# Nanobody mutations at the surface of the sulfurtransferase TusE

The target was the sulfurtransferase TusE from Nitrospirota, possibly a single domain of the full protein. The site was mostly helical, taking in the segments around target E25, from H41 to I56, and from I65 to A74, along with the loop residues W23, E76 and R78.

Target sequence: MICFEGRFIPLDENGHLVNAGDWSEDLAIHLAELDGLTLDHRHWLVIRFIRDYHGIYDSVPMPKILVKGLNKAAGEERYNIRFLYGLFPGHPMRRSCRYAGVPQPAGCT

Starting nanobody: QVQLVESGGGLVQPGRSLRLSCAASGYNVSRLSKAWYRQAPGKQRELVASIFLGGLSYYADSVKGRFTISRDNGKNTVYLQMNSLKPEDTAVYYCNVGALAYWGQGTQVTVSS

The two are predicted to dock like this:
């Protein structure tokens, strides 16, 4: 649990939102700042993709699907897996899903 | 079936303004993020601006302070206000809703004296 804007927000033992309705852009910024990470437009490109993908397909994209989608939007092969590791050090899919306020994929814990 | 229709492009002189619109039909897109991309001849497609559910907006450095993205969820529409236009802004502008899912056909913006 964390205190945010005068309310406590439930988090699971891995730090992911319990209630999807608690998510906001400001909460994502706050969660990243607790991890020592400042979100810039590149991070938001990934977070946007994950949230929209989940909103459409009710699932989390695999890393290859995420990279492919970002490149399709750019119209060229601009992004790769190293891009994700550079933005979200450690475990890029776990971290990016946490800030995107979507559940961890069952096969990615 | 989701369709995105862009409008408001055209030929203008430097320093003038244009307002692009992108109307969505066939699906309520209010819960998806929205963006504008552009592609100039011989150049890579680039993100111009995006807007998220809570109203947080991002802009490319080349357009900050001149362009404003906005939305009207009641009309299922996203806008791009383009002020102080420069020849470098000449491109086809594409509406995007949902990072992968839905794209417009594009509208030409030409800035020439």

Residues are numbered sequentially along each chain, not by an antibody scheme. All structures and effects on binding were computed, with each outcome resting on a model's assessment of the interface and none on measurement. Each variant carried one mutation in the nanobody and was compared with the parent sequence, meaning the best design up to that point.

## 1. Y58K

The Y58K variant was predicted to bind less strongly. In CDR2, Y58 had rested against target H41 and W44 and hydrogen-bonded to W44. With lysine, no reliable binding pose emerged. A flexible, positively charged chain may have been a poor partner for these rings.

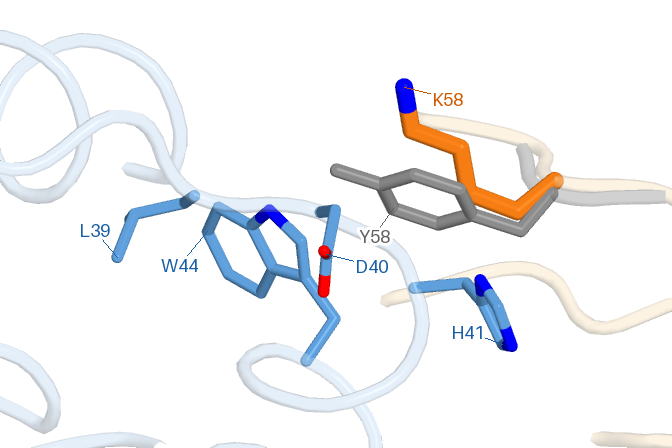
Y58K laid onto the earlier design's pose near target H41 and W44, with the old side chain in gray, the new one in orange and target residues in blue. The close-ups each come from a single predicted structure, whose polar contacts are dashed; the description keeps to bonds found in a majority of the models.

## 2. G54R

The expected effect of G54R was weaker binding. The backbone of G54, in CDR2, had hydrogen-bonded to target E25, and the variant could not be placed with confidence. Arginine might seem a natural partner for glutamate, but the loop may have needed glycine's small size or conformational freedom.

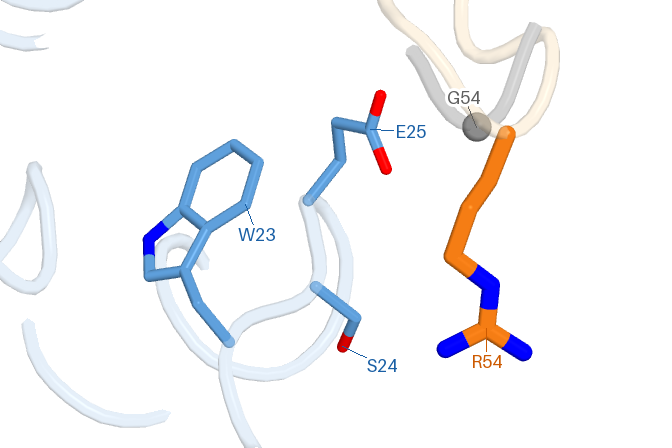
G54R beside target W23, S24 and E25.

## 3. S33A

The S33A change was predicted to hurt binding. In CDR1, S33 had lain against target R48 and hydrogen-bonded to R48 and D52 through both side chain and backbone. Alanine left the pose uncertain. Since it is essentially serine without the hydroxyl, that group probably helped anchor the loop.

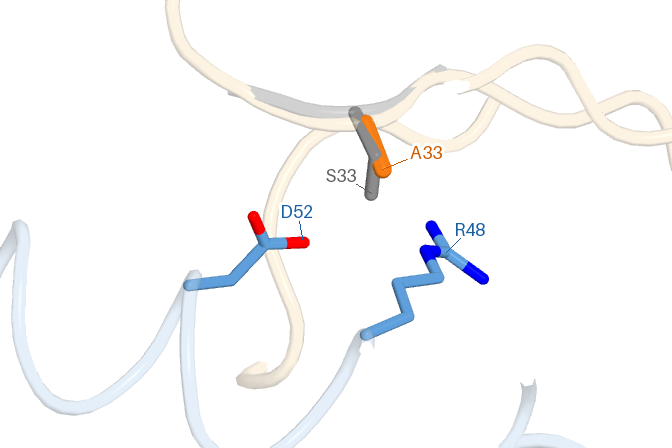
S33A with target R48 and D52.

## 4. L100F

The computed effect of L100F, judged against the parent sequence, was an improvement. In CDR3, L100 had touched target F49 and G69, whereas phenylalanine met F49, Y53 and Y57. A broad ring plausibly suited this aromatic patch, enough to outweigh the loss of the backbone hydrogen bond from binder S33 to target R48. L100F was carried forward.

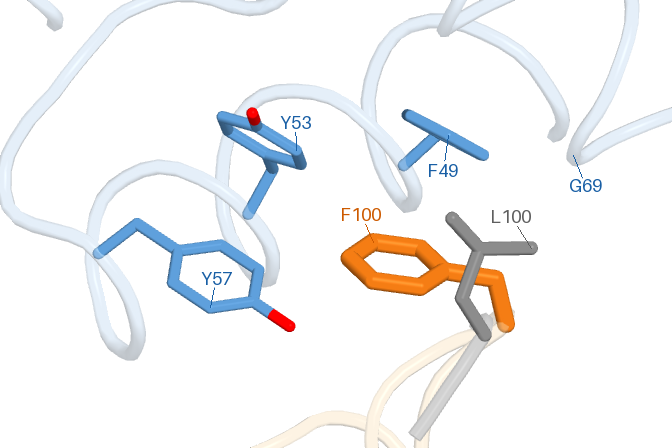
L100F among target F49, Y53, Y57 and G69.

## 5. L32D

The L32D variant was expected to bind more weakly than the new parent sequence. L32, in CDR1, had leaned on target D52 and I56, and aspartate gave no dependable pose. It likely removed nonpolar contact with I56 while bringing a negative charge close to that of D52.

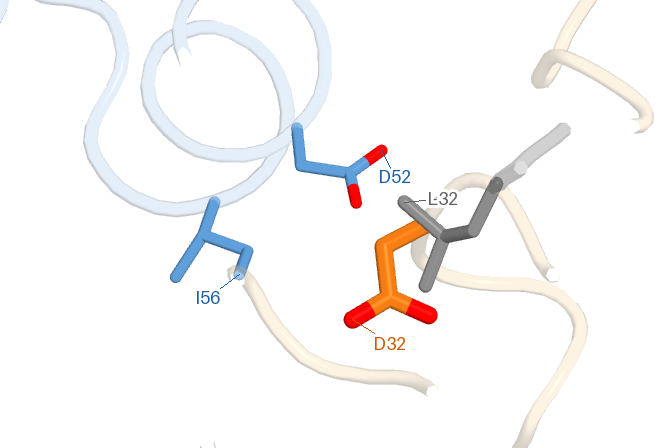
L32D next to target D52 and I56.

## 6. Y58D

The modelled effect of Y58D was stronger binding. In this parent sequence, Y58 had only rested against target H41. Aspartate hydrogen-bonded to H41 and contacted both H41 and W44. Elsewhere, binder L47 reached target L45, binder R45 hydrogen-bonded to the backbone of target K72, and the backbone of binder N96 bonded to target R48.

A short carboxylate is a good acceptor for a histidine NH, and it may also have let the surfaces settle closer together. Y58D joined L100F in the parent sequence.

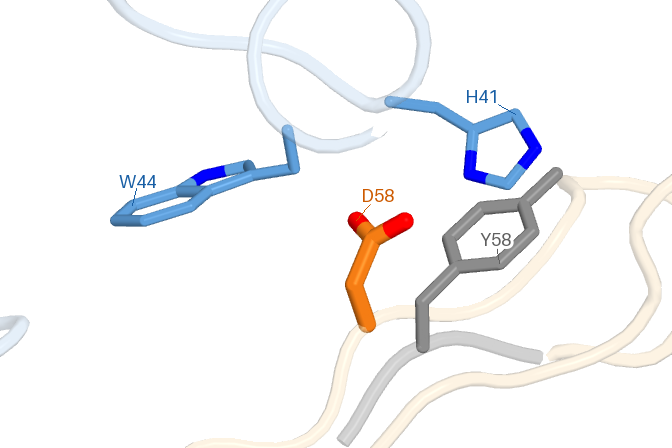
Y58D with target H41 and W44.

## 7. S33Y

The S33Y change was predicted to hurt binding badly. Serine had been hydrogen-bonding to target R48 and D52, but with tyrosine the model found no convincing arrangement. Tyrosine also has a hydroxyl, yet holds it at the far end of a bulky ring, probably out of position for the same bonds.

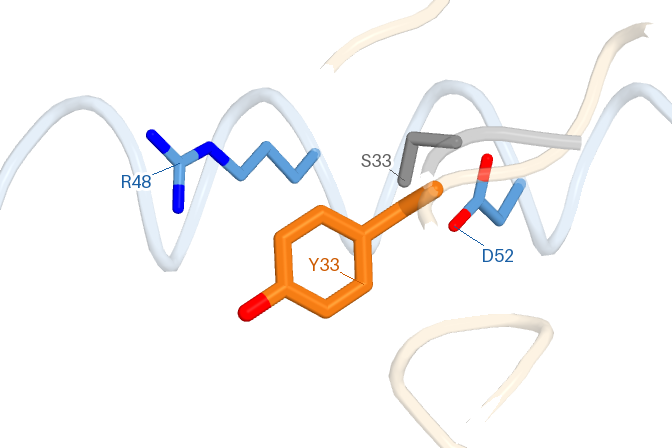
S33Y beside target R48 and D52.

## 8. S50D

Against the parent sequence, the computed effect of S50D was a large reduction in binding. S50, in CDR2, had only grazed target R48, and the variant had no trustworthy pose. A salt bridge might have been expected, but the position may have lacked room for anything larger than serine. Burying a poorly paired charge would also be costly.

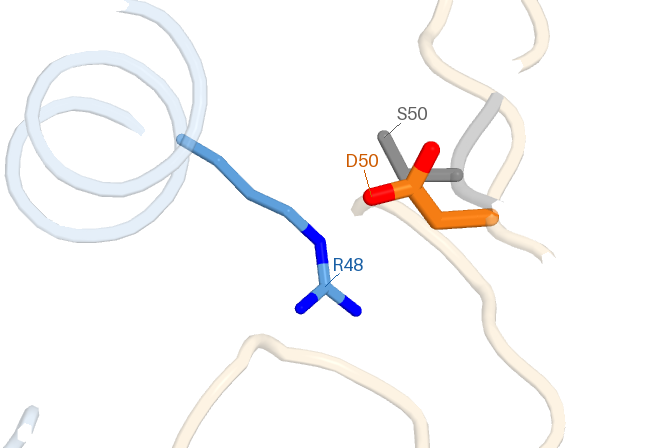
S50D near target R48.

## 9. L56W

The L56W variant was predicted to bind much more strongly. At this CDR2 position, leucine and tryptophan both lay against target E25 and W44. Hydrogen bonds from binder R45 to the target K72 backbone, and from the binder G54 backbone to target E25, disappeared.

The contacts alone did not explain the gain, although the larger indole ring plausibly covered the same partners more fully. L56W was kept, alongside Y58D and L100F.

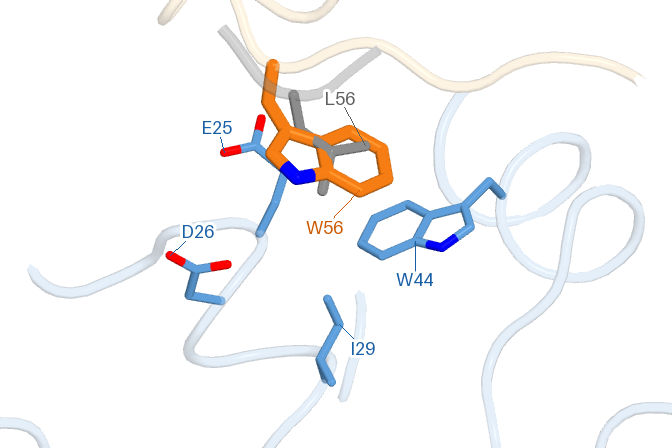
L56W among target E25, D26, I29 and W44.

## 10. D58N

The expected effect of D58N was far weaker binding. D58 had hydrogen-bonded to target H41 and pressed against H41 and W44, whereas asparagine merely brushed W44. Binder L47 and Y59 lost their backbone hydrogen bonds to H41, and L47 left target L45. New contacts from binder F100 to target I56 and Y57 did not compensate.

Asparagine is nearly the same shape as aspartate but uncharged. Together with the lysine and tyrosine results, this suggested that negative charge mattered here, beyond small size alone.

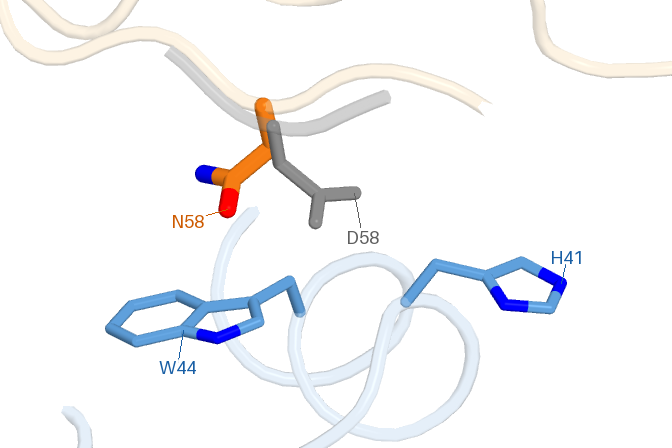
D58N with target H41 and W44.

## 11. S33N

The S33N change was predicted to hurt binding severely. Asparagine stayed against target R48 and D52, with backbone hydrogen bonds to both, but of serine's side-chain bonds it kept only that to D52. Binder A99 also lost contact with R48, while binder Q44 gained a hydrogen bond to target R78 and binder F52 reached target W23.

The interface still looked well connected, so the size of the drop was not obvious from the contacts. Serine's short hydroxyl may have bridged R48 and D52 in a way the longer amide could not.

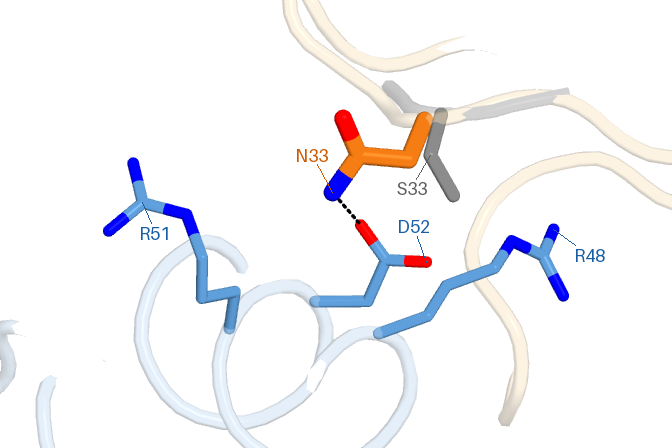
S33N near target R48, R51 and D52.

## 12. N96W

The computed effect of N96W, relative to the parent sequence, was a steep decline in binding. N96, in CDR3, had hydrogen-bonded to target R48, and no credible pose was found with tryptophan. The mutation removed an amide oxygen suited to arginine and probably crowded the interface as well.

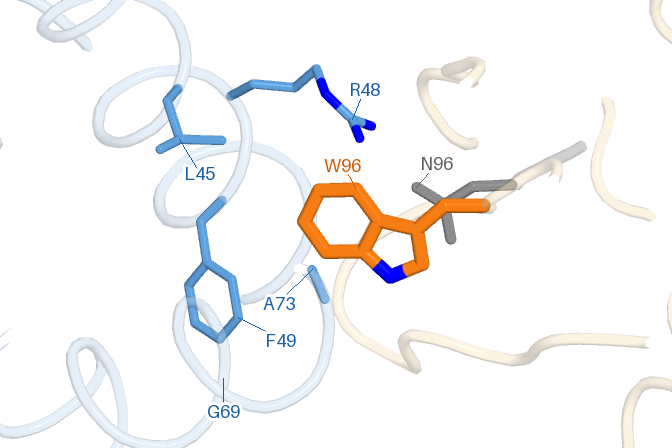
N96W with target L45, R48, F49, G69 and A73.

## 13. A35P

The A35P variant was expected to bind far less strongly. A35, at the end of CDR1, had made only glancing contact with target R48, yet proline left the complex without a settled pose. Proline lacks a backbone NH and restricts the chain, so it may have distorted the strand supporting the binding surface.

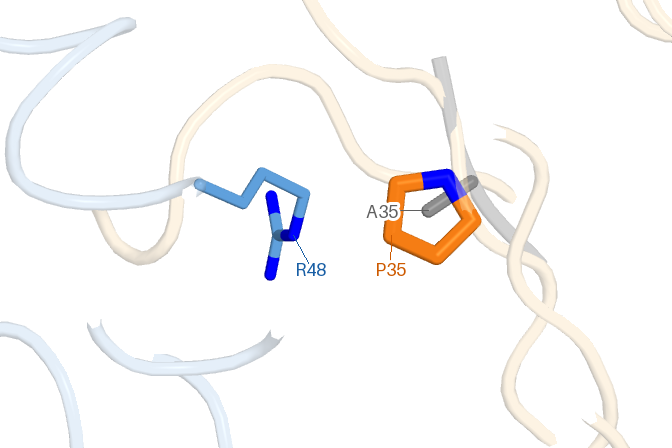
A35P near target R48.

## 14. S50W

The modelled effect of S50W was much weaker binding. Serine had just reached target R48, while tryptophan made no consistent contact with the target. Binder D58 lost its hold on target H41, and binder Y37 left target A73, although binder F52 gained target W23 and binder F100 gained target I56 and Y57.

The bulky ring seemingly shifted the nanobody on the site. As with S50D, a position that contributed little direct contact appeared to need a small residue.

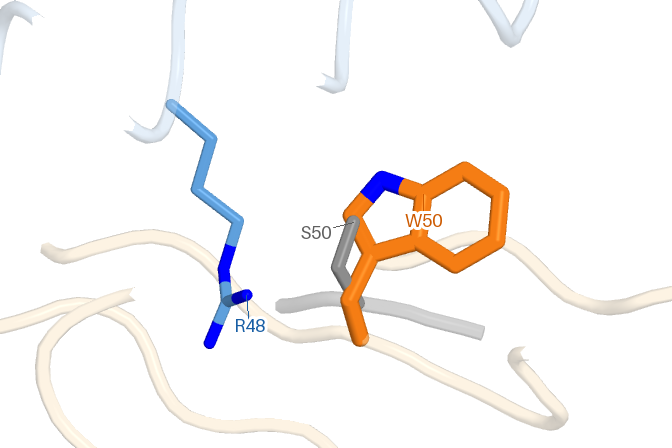
S50W near target R48.

## 15. F100S

The F100S change was predicted to hurt binding. In this parent sequence, F100 had nestled against target F49, Y53, L66 and G69. Serine retained only G69 and added a backbone hydrogen bond to target K72, while binder A99 lost contact with target R48. The new bond apparently could not replace the lost packing, consistent with phenylalanine's earlier advantage over leucine.

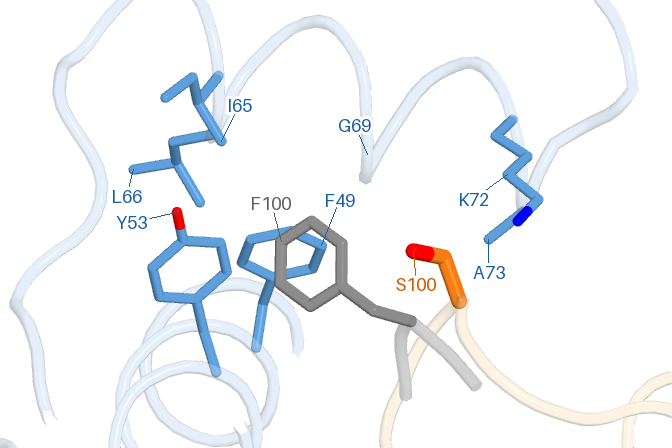
F100S with target F49, Y53, I65, L66, G69, K72 and A73.

## 16. S33Y

The computed effect of S33Y, this time in a parent sequence containing W56, was again a large reduction in binding. Serine's hydrogen bonds to target R48 and D52 gave way to an uncertain pose, as before. The gain in CDR2 evidently did not make up for a bulky residue at this CDR1 position.

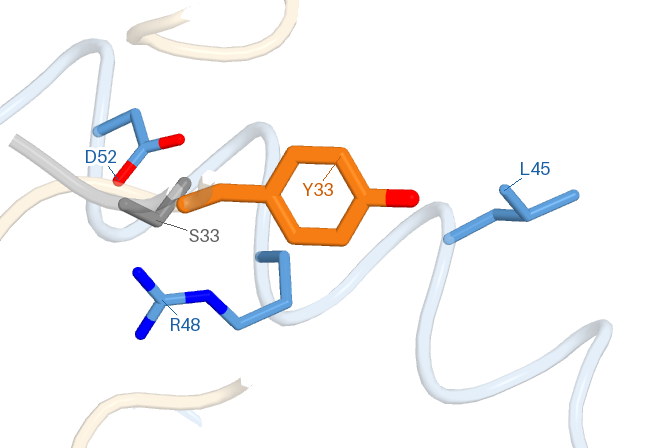
S33Y with target L45, R48 and D52.

## 17. A99V

The A99V variant was predicted to bind much less strongly. In CDR3, A99 had fitted against target R48, F49 and D52, with a backbone hydrogen bond to D52. Valine touched the same residues but lost that bond, and neighboring binder F100 lost target L66. The branched side chain may have pushed the loop slightly away from the helix.

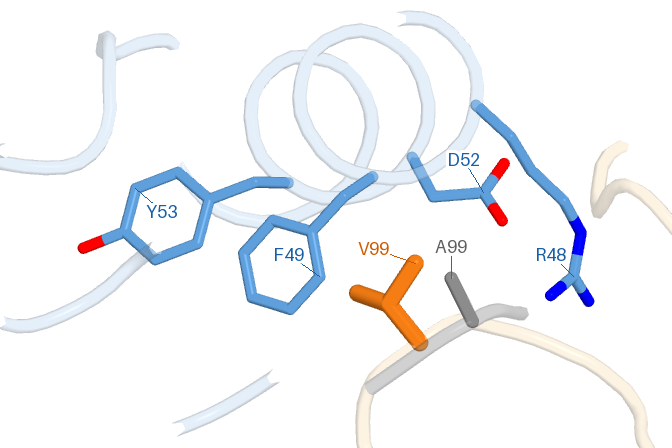
A99V among target R48, F49, D52 and Y53.

## The final design

The best design overall was variant 9, which combined L56W, Y58D and L100F. It was predicted to bind far better than the starting nanobody, and its interface was modelled with confidence.

Final sequence: QVQLVESGGGLVQPGRSLRLSCAASGYNVSRLSKAWYRQAPGKQRELVASIFLGGWSDYADSVKGRFTISRDNGKNTVYLQMNSLKPEDTAVYYCNVGAFAYWGQGTQVTVSS

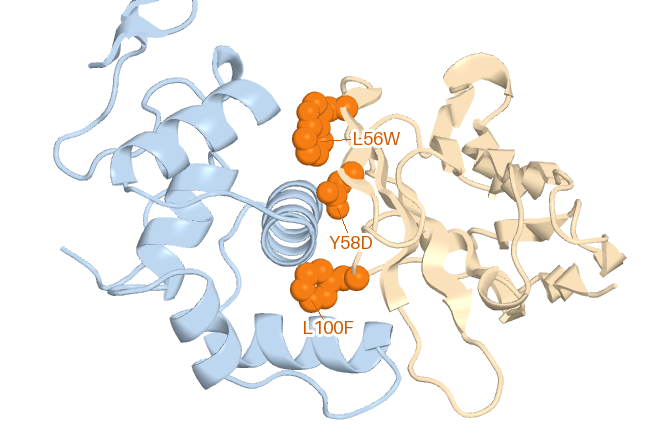
The whole final complex, with the target in pale blue, the binder in pale orange and the side chains that differ from the start as orange spheres.

## What the target wanted from a binder

At the center of the site, the predictions favored small, closely fitted residues around target R48 and D52. Binder S33 supplied a short hydroxyl, N96 an amide for R48, and A99 a side chain compact enough to let its backbone reach D52.

On either side, they favored large aromatic residues: binder W56 against target E25 and W44, and binder F100 against target F49, Y53, L66 and G69. Target H41 was best matched by aspartate at binder position 58, supported by backbone hydrogen bonds from binder L47 and Y59. Leucine was preferred to aspartate at binder position 32, beside target I56. Binder Y37, Q44, R45, F52 and W103 also lined the interface, but were never varied.

The predictions argued against adding bulk at binder positions 33, 50, 96 and 99, removing the hydroxyl at 33, placing proline at 35, or giving up the negative charge at 58. They also disfavored G54R and S50D, where an opposite charge nearby on the target was not enough to justify a larger side chain.